The target was the nucleoside triphosphatase YtkD from Mammaliicoccus, possibly a single domain of it. The site addressed by the binder, a nanobody, was a patchwork of loops, strands and helices, with exposed hydrophobic side chains among charged ones.

Target sequence: MRYKDPYGLNVDLEYKERDDVQKAKHVLGIPIYKENYVLTHHKIRGIEFPGGKVEYNETNKEAIERELYEETGAIAKEITFIASYIVHDEIPFDKDVYFIEIDSIEEKDEYYETYGPIIVKNIDDVMEQKKSFLLKDKAILKCVERVNKLGFLK

Starting nanobody: QVQLQESGGGSVQAGGSLKLSCAASGRTSRIALTGWFRQAPGQDREFVATIDEGGGTNYADSVKGRFTISRDNAKNTGYLQMNSLKPEDTAVYYCAAAGPYSPDYGDDFAYWGQGTQVTVSS

Here is the predicted structure of the unmutated complex.
């Protein structure tokens, strides 16, 4: 799927099979706990899906598992690779996207860059003014559609 | 590629108001997020407020209800309206900007202004 983002940049979104190569420099999770989305409240950007950069000494699955815990306290039961996208900027930006089944959510003393987890039944339950621009991203919303079509919520 | 220039700082009595401006020039079409940070002497730089292109805003708890961030896209200028100022608001205020795909929005605002001093006296 190819489209232009709101900044005029070309975006290529590709749906992936679970065992496809995972080499993007950034990761994002779509976490589900008891049929609810688990979001995070980033102190600077607003309410969004958990994610971040892949660090030197970890796989992409390890990166999203770490970011999920840091930002929400959630512990993954299973992490499934579902999509990858690239933004063709001067330095290309890429992201691997995961469906995450949550086992449990720990209450932490500190979440650092976030205020911790936000649990919602529907993405539209988040007030528009509190949504991070990342939560409004077309590629990310298409990945939410893929999670629903794959029947992971059953 | 983006230059940011703050203005509007100064001295004011507690309870007073100031409006800061941040003029952007260069490749401004790539800015997804504009914000204000501040640093008091001997303190770490702290987040104050952000505004994205869709008009979504975020505020530090210490300024909610007193400060309002806004922007004028036609002028490529952001604003911070500061009301009900307190002595603890005394700091150098920095304008900052990030692209939509900057690696980390927290510590990785790519563009920074030089800062403008705000002093609030009792």
């Amino acid at each position: 799927m190819r489209y232009k983002d709101p900044y005029g940049l070309n975006v290529d979104l590709e749906y992936k099979e679970r065992d496809d190569v995972q080499k993007a420099k950034h990761v994002l999770g779509i976490p589900i706990y008891k049929e609810n989305y688990v979001l995070t409240h980033h102190k600077i950007r607003g309410i969004e899906f958990p994610g971040g950069k892949v660090e030197y000494n970890e796989t992409n699955k390890e990166a999203i598992e770490r970011e999920l815990y840091e930002e929400t306290g959630a512990i993954a039961k299973e992490i499934t690779f579902i999509a990858s996208y690239i933004v063709h900027d001067e330095i290309p930006f890429d992201k691997d996207v995961y469906f995450i089944e949550i086992d449990s959510i720990e209450e932490k003393d500190e979440y650092y860059e976030t205020y911790g987890p936000i649990i919602v039944k529907n993405i539209d339950d988040v007030m528009e003014q509190k949504k991070s621009f990342l939560l409004k991203d077309k590629a990310i919303l298409k990945c939410v559609e893929r999670v629903n079509k794959l029947g992971f919520l059953k | 590629q983006v230059q940011l220039q703050e203005s509007g700082g100064g001295s004011v009595q507690a309870g007073g108001s100031l409006k800061l401006s941040c003029a952007a020039s260069g490749r401004t079409s790539r800015i997804a997020l504009t914000g204000w940070f501040r640093q008091a002497p001997g303190q770490d730089r702290e987040f104050v407020a952000t505004i994205d292109e869709g008009g979504g805003t975020n505020y530090a708890d210490s300024v909610k209800g007193r400060f309002t961030i806004s922007r004028d896209n036609a002028k490529n200028t952001g604003y911070l309206q500061m009301n009900s100022l307190k002595p603890e608001d005394t700091a150098v205020y920095y304008c900052a900007a990030a692209g939509p795909y900057s690696p980390d929005y927290g510590d990785d605002f790519a563009y920074w202004g030089q800062g403008t001093q705000v002093t609030v006296s009792s």

Residues were numbered sequentially along each chain, without an antibody numbering scheme. All structures were computed, and every change in binding was a prediction from the modelled interface, with nothing measured.

At the start, the nanobody's F37, F47, T50, N58 and F109 surrounded target I44, while its A32, E53 and P100 lay against target Y7. In CDR1, R30 formed a salt bridge with target D89. In CDR3, Y101 hydrogen-bonded to target D5 and rested on L9, V87 and F93. Each round mutated the parent sequence, meaning the best design up to that point, and was compared with it.

## Round 1: S102N

S102N, in CDR3, improved predicted binding. The serine had made no stable contact, whereas the asparagine grazed target H26 and F93. The backbone of the neighboring P103 also gained a hydrogen bond to target H26, so the benefit may have come from how the loop settled. N102 was carried forward.

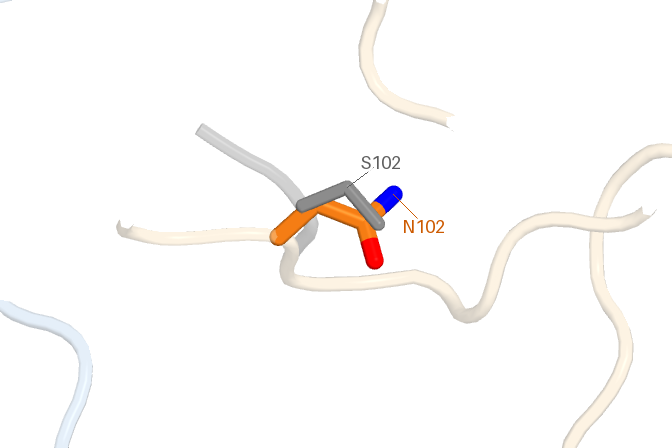
The S102N site, with no target residue near enough to draw; close-ups show old side chains in gray, new ones in orange and target residues in blue. In every panel, a dashed line is a polar contact in that particular model; the discussion ignores those that don't recur across predictions.

## Round 2: S29N

Predicted binding improved with S29N in CDR1. Serine and asparagine both only brushed target Y7, so the contacts did not explain the gain. The parent sequence now carried N29 and N102.

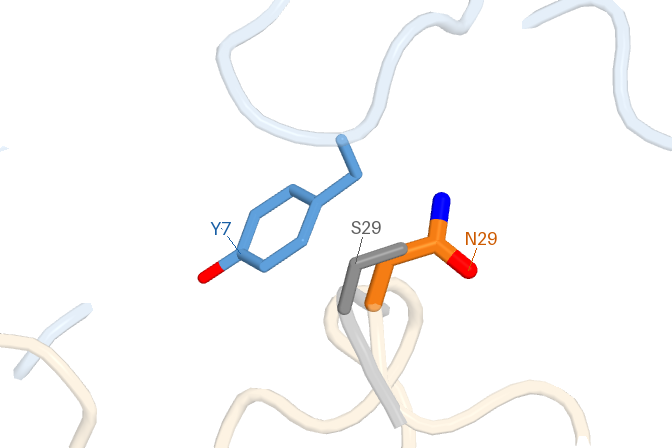
S29N beside target Y7.

## Round 3: Y59H+Y101M

Y59H+Y101M sharply reduced predicted binding. At CDR2 position 59, either side chain just reached target Y115. The larger rearrangement was in CDR3, where M101 kept target V87 and F93 and added Y85, L134 and D137, but lost L9 and the hydrogen bond to D5. Elsewhere, nanobody D104 gained a hydrogen bond to target H26, and nanobody D52 lost contact with target F133.

Methionine can fill a hydrophobic space but has no hydroxyl to offer an aspartate. That made Y101M the likelier cause, although the pair did not isolate it. Neither mutation was kept.

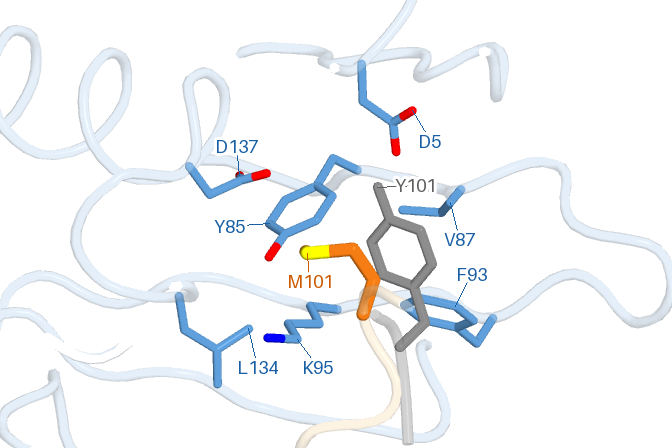
Y101M among target D5, Y85, V87, F93, K95, L134 and D137.

## Round 4: N58V

With N58V in CDR2, predicted binding was reduced. In the parent sequence, N58 lay against target I44 and hydrogen-bonded to the backbone of I44, R45 and G46. Valine preserved the nonpolar contact but none of those bonds. This target loop appeared to need a polar partner for its exposed backbone as well as cover for its isoleucine, and N58 was retained.

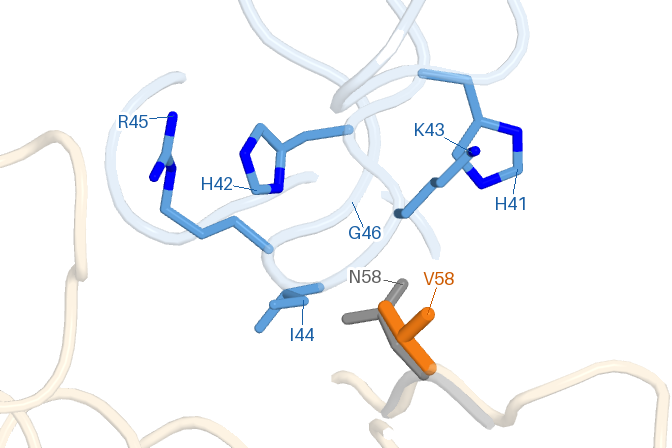
N58V next to the target stretch from H41 to G46, including I44.

## Round 5: G56H

G56H, also in CDR2, left predicted binding greatly reduced. Glycine had only skimmed target Q129, while histidine pressed against it and hydrogen-bonded to its backbone. Nanobody N58 traded its bond to the backbone of target R45 for one to K43, and nanobody D52 lost target F133.

The added contacts may have come at the cost of displacing CDR2, either through bulk or through the loss of backbone angles that glycine adopts easily. The mutation was discarded.

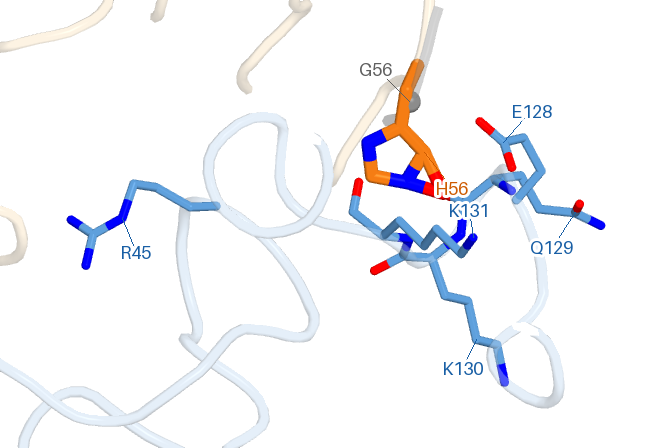
G56H near target R45, E128, Q129, K130 and K131.

## Round 6: G54F+G56L

A large reduction in predicted binding followed G54F+G56L. The two CDR2 glycines had been at the fringe of target K136 and Q129, respectively. F54 now lay on target F133 and K136, and L56 on target Q129 and K130. Meanwhile, the nanobody lost contacts from A32 to target Y7, from D52 to target F133, and from N58 to the backbone of target R45.

As in round 5, filling space around this loop seemed to disturb existing contacts. The two mutations' shares could not be separated, and both were dropped.

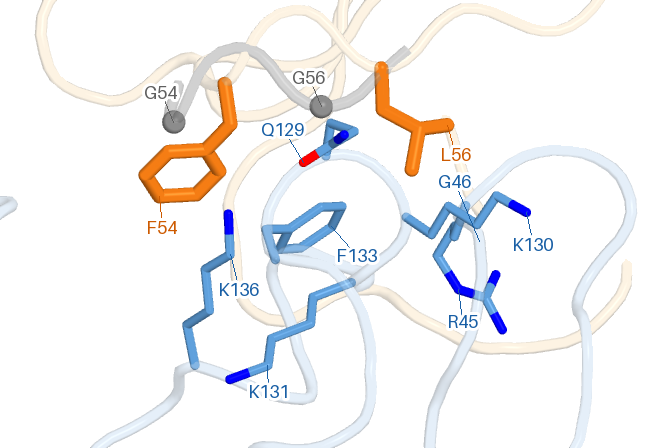
G54F+G56L with target R45, G46, Q129, K130, K131, F133 and K136.

## Round 7: Y101F

Y101F reduced predicted binding by a wide margin. Removing the hydroxyl eliminated the hydrogen bond to target D5, and the ring also left L9, V87 and F93, making only glancing contact with target D89 and F133. The salt bridge from nanobody R27 to target E90 disappeared, as did the contact from nanobody D52 to target F133.

The hydroxyl probably held the ring in its hydrophobic seat. This fitted round 3, where methionine also lacked the bond to target D5. Y101 stayed.

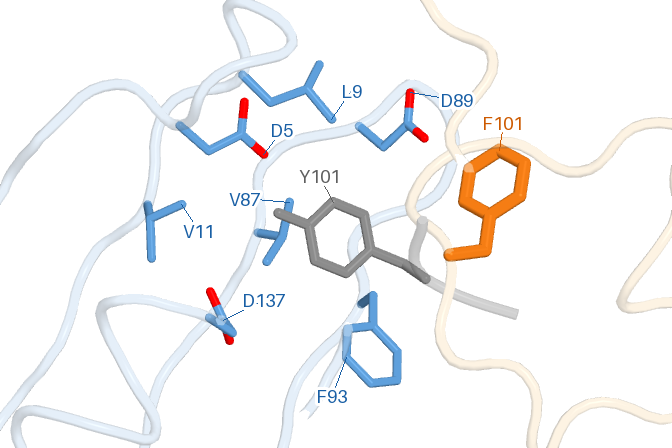
Y101F amid target D5, L9, V11, V87, D89, F93 and D137.

## Round 8: P100L+D108Y

For P100L+D108Y, both in CDR3, predicted binding was heavily reduced. P100 had rested on target Y7, and D108 had no consistent contact. The variant could not be placed reliably on the target, so its contacts could not be read. Proline both restrains a loop and stacks well against aromatic rings, which made its loss a plausible cause, but D108Y could also have been responsible. The parent sequence was left as it was.

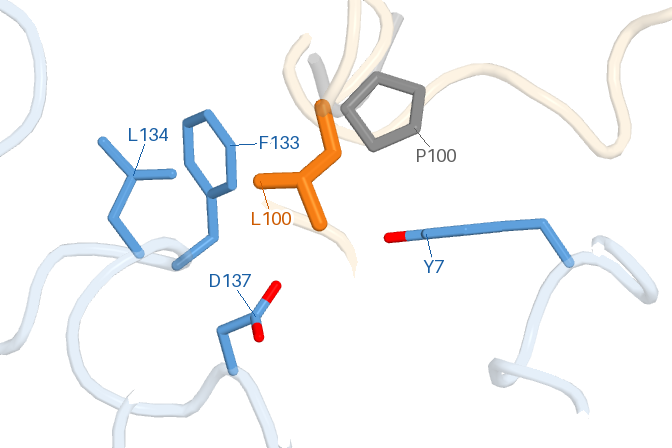
P100L with target Y7, F133, L134 and D137.

## Round 9: F109Y

Predicted binding was much reduced by F109Y in CDR3. Phenylalanine had helped cover target I44. Tyrosine instead met target I91 and F93 and hydrogen-bonded to the backbone of P92. Nanobody Y101 lost target L9, N58 lost its bond to target R45, and D52 lost target F133.

These changes suggested a shifted pose, perhaps because a hydroxyl was poorly accommodated in the nonpolar cluster around target I44. F109 was retained.

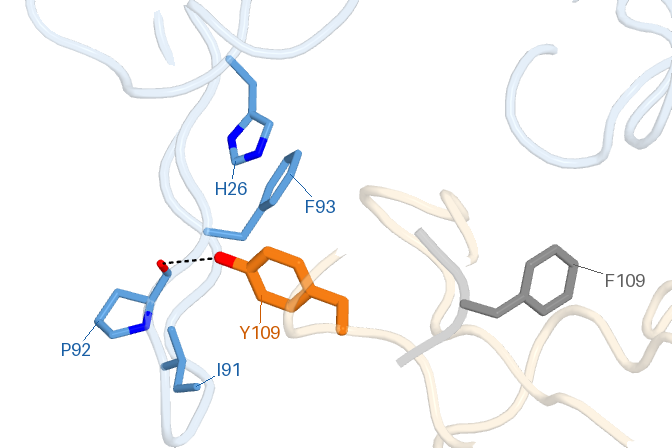
F109Y with target H26, I91, P92 and F93, the old binder overlaid on the new pose.

## Round 10: I31T

I31T in CDR1 reduced predicted binding. Both residues made only marginal contact with target Y7, and nanobody D52 again lost target F133. The larger, nonpolar isoleucine may have supported the loop from within, but the contacts gave no clear explanation. Threonine was not adopted.

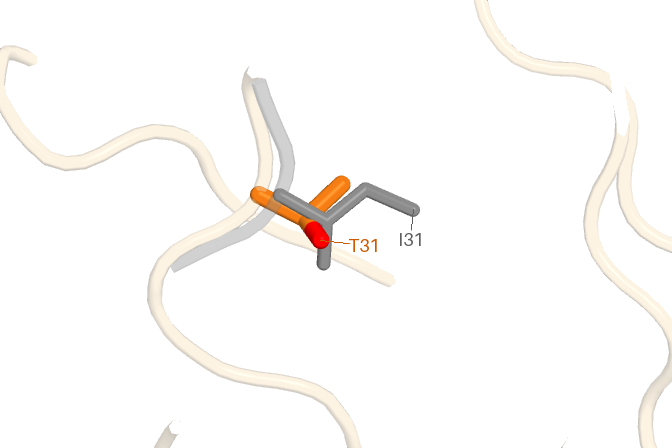
The I31T site, with no target residue close enough to be drawn.

## Round 11: N29Y+P103D

Under N29Y+P103D, predicted binding was strongly reduced. CDR1 position 29 still only brushed target Y7. In CDR3, the proline side chain had no lasting contact, and D103 made a backbone hydrogen bond to target H26, like the one that appeared in round 1. The contacts did not account for the loss or identify the mutation behind it, and both were set aside.

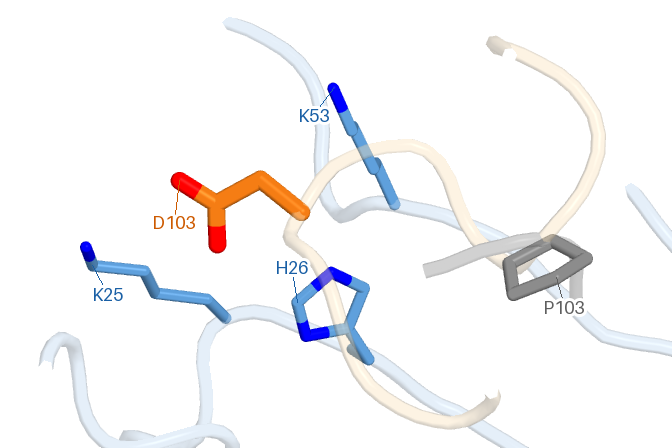
P103D near target K25, H26 and K53, with the old binder superimposed on the new pose.

## Round 12: G54M

G54M alone markedly reduced predicted binding. Methionine, like glycine, scarcely reached target K136, and nanobody D52 lost target F133. Together with round 6, this suggested that CDR2 needed the small size or backbone freedom of glycine here. G54 remained.

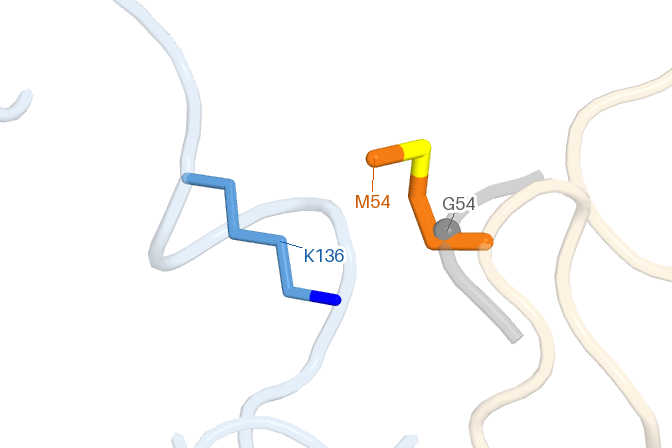
G54M beside target K136.

## Round 13: Y105T+F109M

Y105T+F109M left predicted binding essentially unchanged. Y105 had lain against target H26, G52 and F93 and hydrogen-bonded to K95, whereas T105 only grazed target H42. M109 gave up the phenylalanine's contact with target I44 and found no stable replacement.

The contacts did not explain why shedding two CDR3 aromatics cost so little. The result did suggest that round 9 reflected something particular to tyrosine, beyond the loss of contact with target I44. The pair was not carried forward.

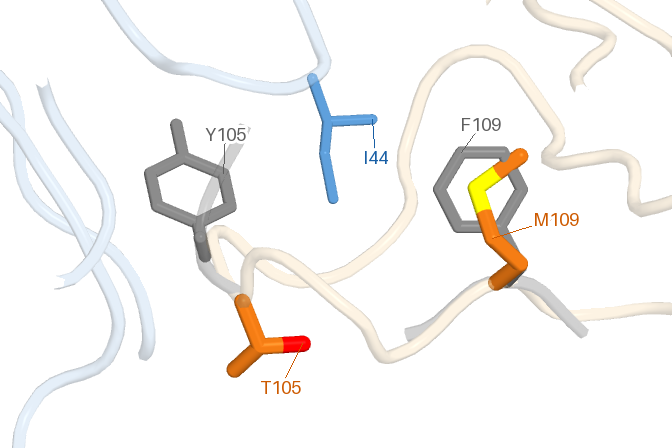
Y105T+F109M and target I44, with the old binder placed over the new pose.

## Round 14: A98M+G106D

With A98M+G106D in CDR3, predicted binding was improved. Neither original residue had a persistent contact. M98 reached target F133, a suitable aromatic partner for a flexible, nonpolar side chain. D106 came just within reach of target K53, where its negative charge could have been favorable. Either mutation, or both, might have supplied the gain.

Nanobody D52 lost target F133 here too, so that loss alone was a poor explanation for the earlier reductions. Both mutations entered the parent sequence.

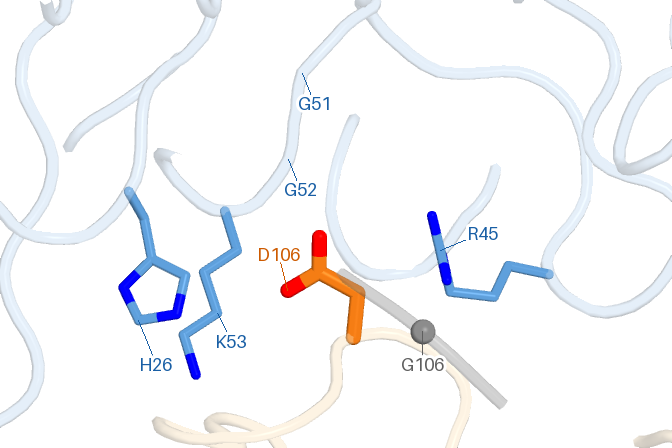
G106D near target H26, R45, G51, G52 and K53.

## Round 15: G99P

G99P, in CDR3, made no appreciable difference to predicted binding. Both residues sat at the edge of target F133. Nanobody L33 gained contact with target R45, while P103 lost its backbone hydrogen bond to target H26, changes that may have offset each other. The parent sequence kept G99.

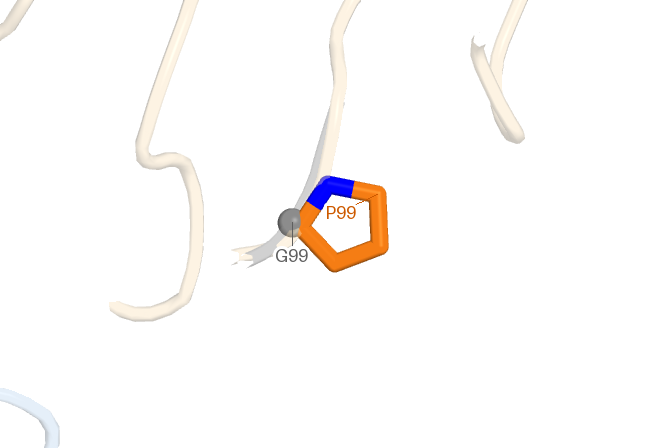
The G99P site, with no target residue within drawing distance.

## The resulting design

The best design came from round 14 and carried S29N+A98M+S102N+G106D. Its predicted binding was greatly improved over the start, and its interface was modelled with confidence.

Final nanobody: QVQLQESGGGSVQAGGSLKLSCAASGRTNRIALTGWFRQAPGQDREFVATIDEGGGTNYADSVKGRFTISRDNAKNTGYLQMNSLKPEDTAVYYCAAMGPYNPDYDDDFAYWGQGTQVTVSS

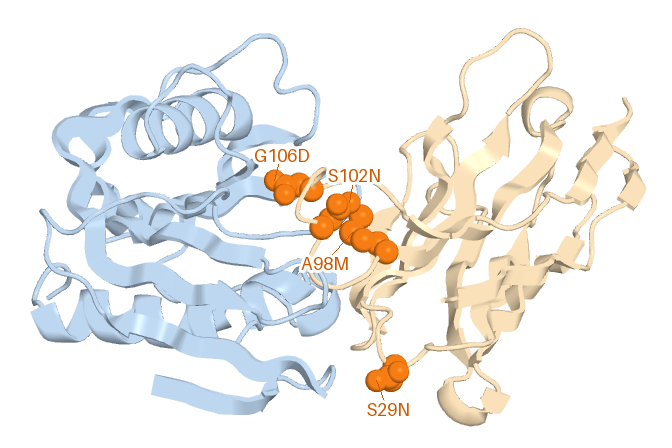
The whole final complex, with the target in pale blue, the nanobody in pale orange and side chains that differ from the start as orange spheres.

## What the predictions favored

The clearest preferences were for side chains that combined packing with hydrogen bonding. Tyrosine at nanobody position 101 covered target L9, V87 and F93 while bonding to D5. Asparagine at 58 lay against target I44 while bonding to that loop's backbone.

Around these, nanobody F47 and F109 covered target I44; A32, E53 and P100 met target Y7; and A32, L33 and M98 met target F133. Complementary charges paired nanobody R27, R30, D52 and D104 with target E90, D89, K136 and K53, respectively, though none of these residues was mutated. The predictions also favored asparagine over serine at 29 and 102, isoleucine over threonine at 31, and M98 with D106 as a pair.

They argued against removing the hydroxyl at 101 or the amide at 58, adding a hydroxyl at 109, and replacing the CDR2 glycines at 54 and 56 with bulky residues. Keeping P100 and P103 was the cautious choice, since each was replaced only alongside another mutation. Overall, the predictions favored additions that preserved the existing hold on target D5, Y7 and the I44 loop over new contacts that disturbed it.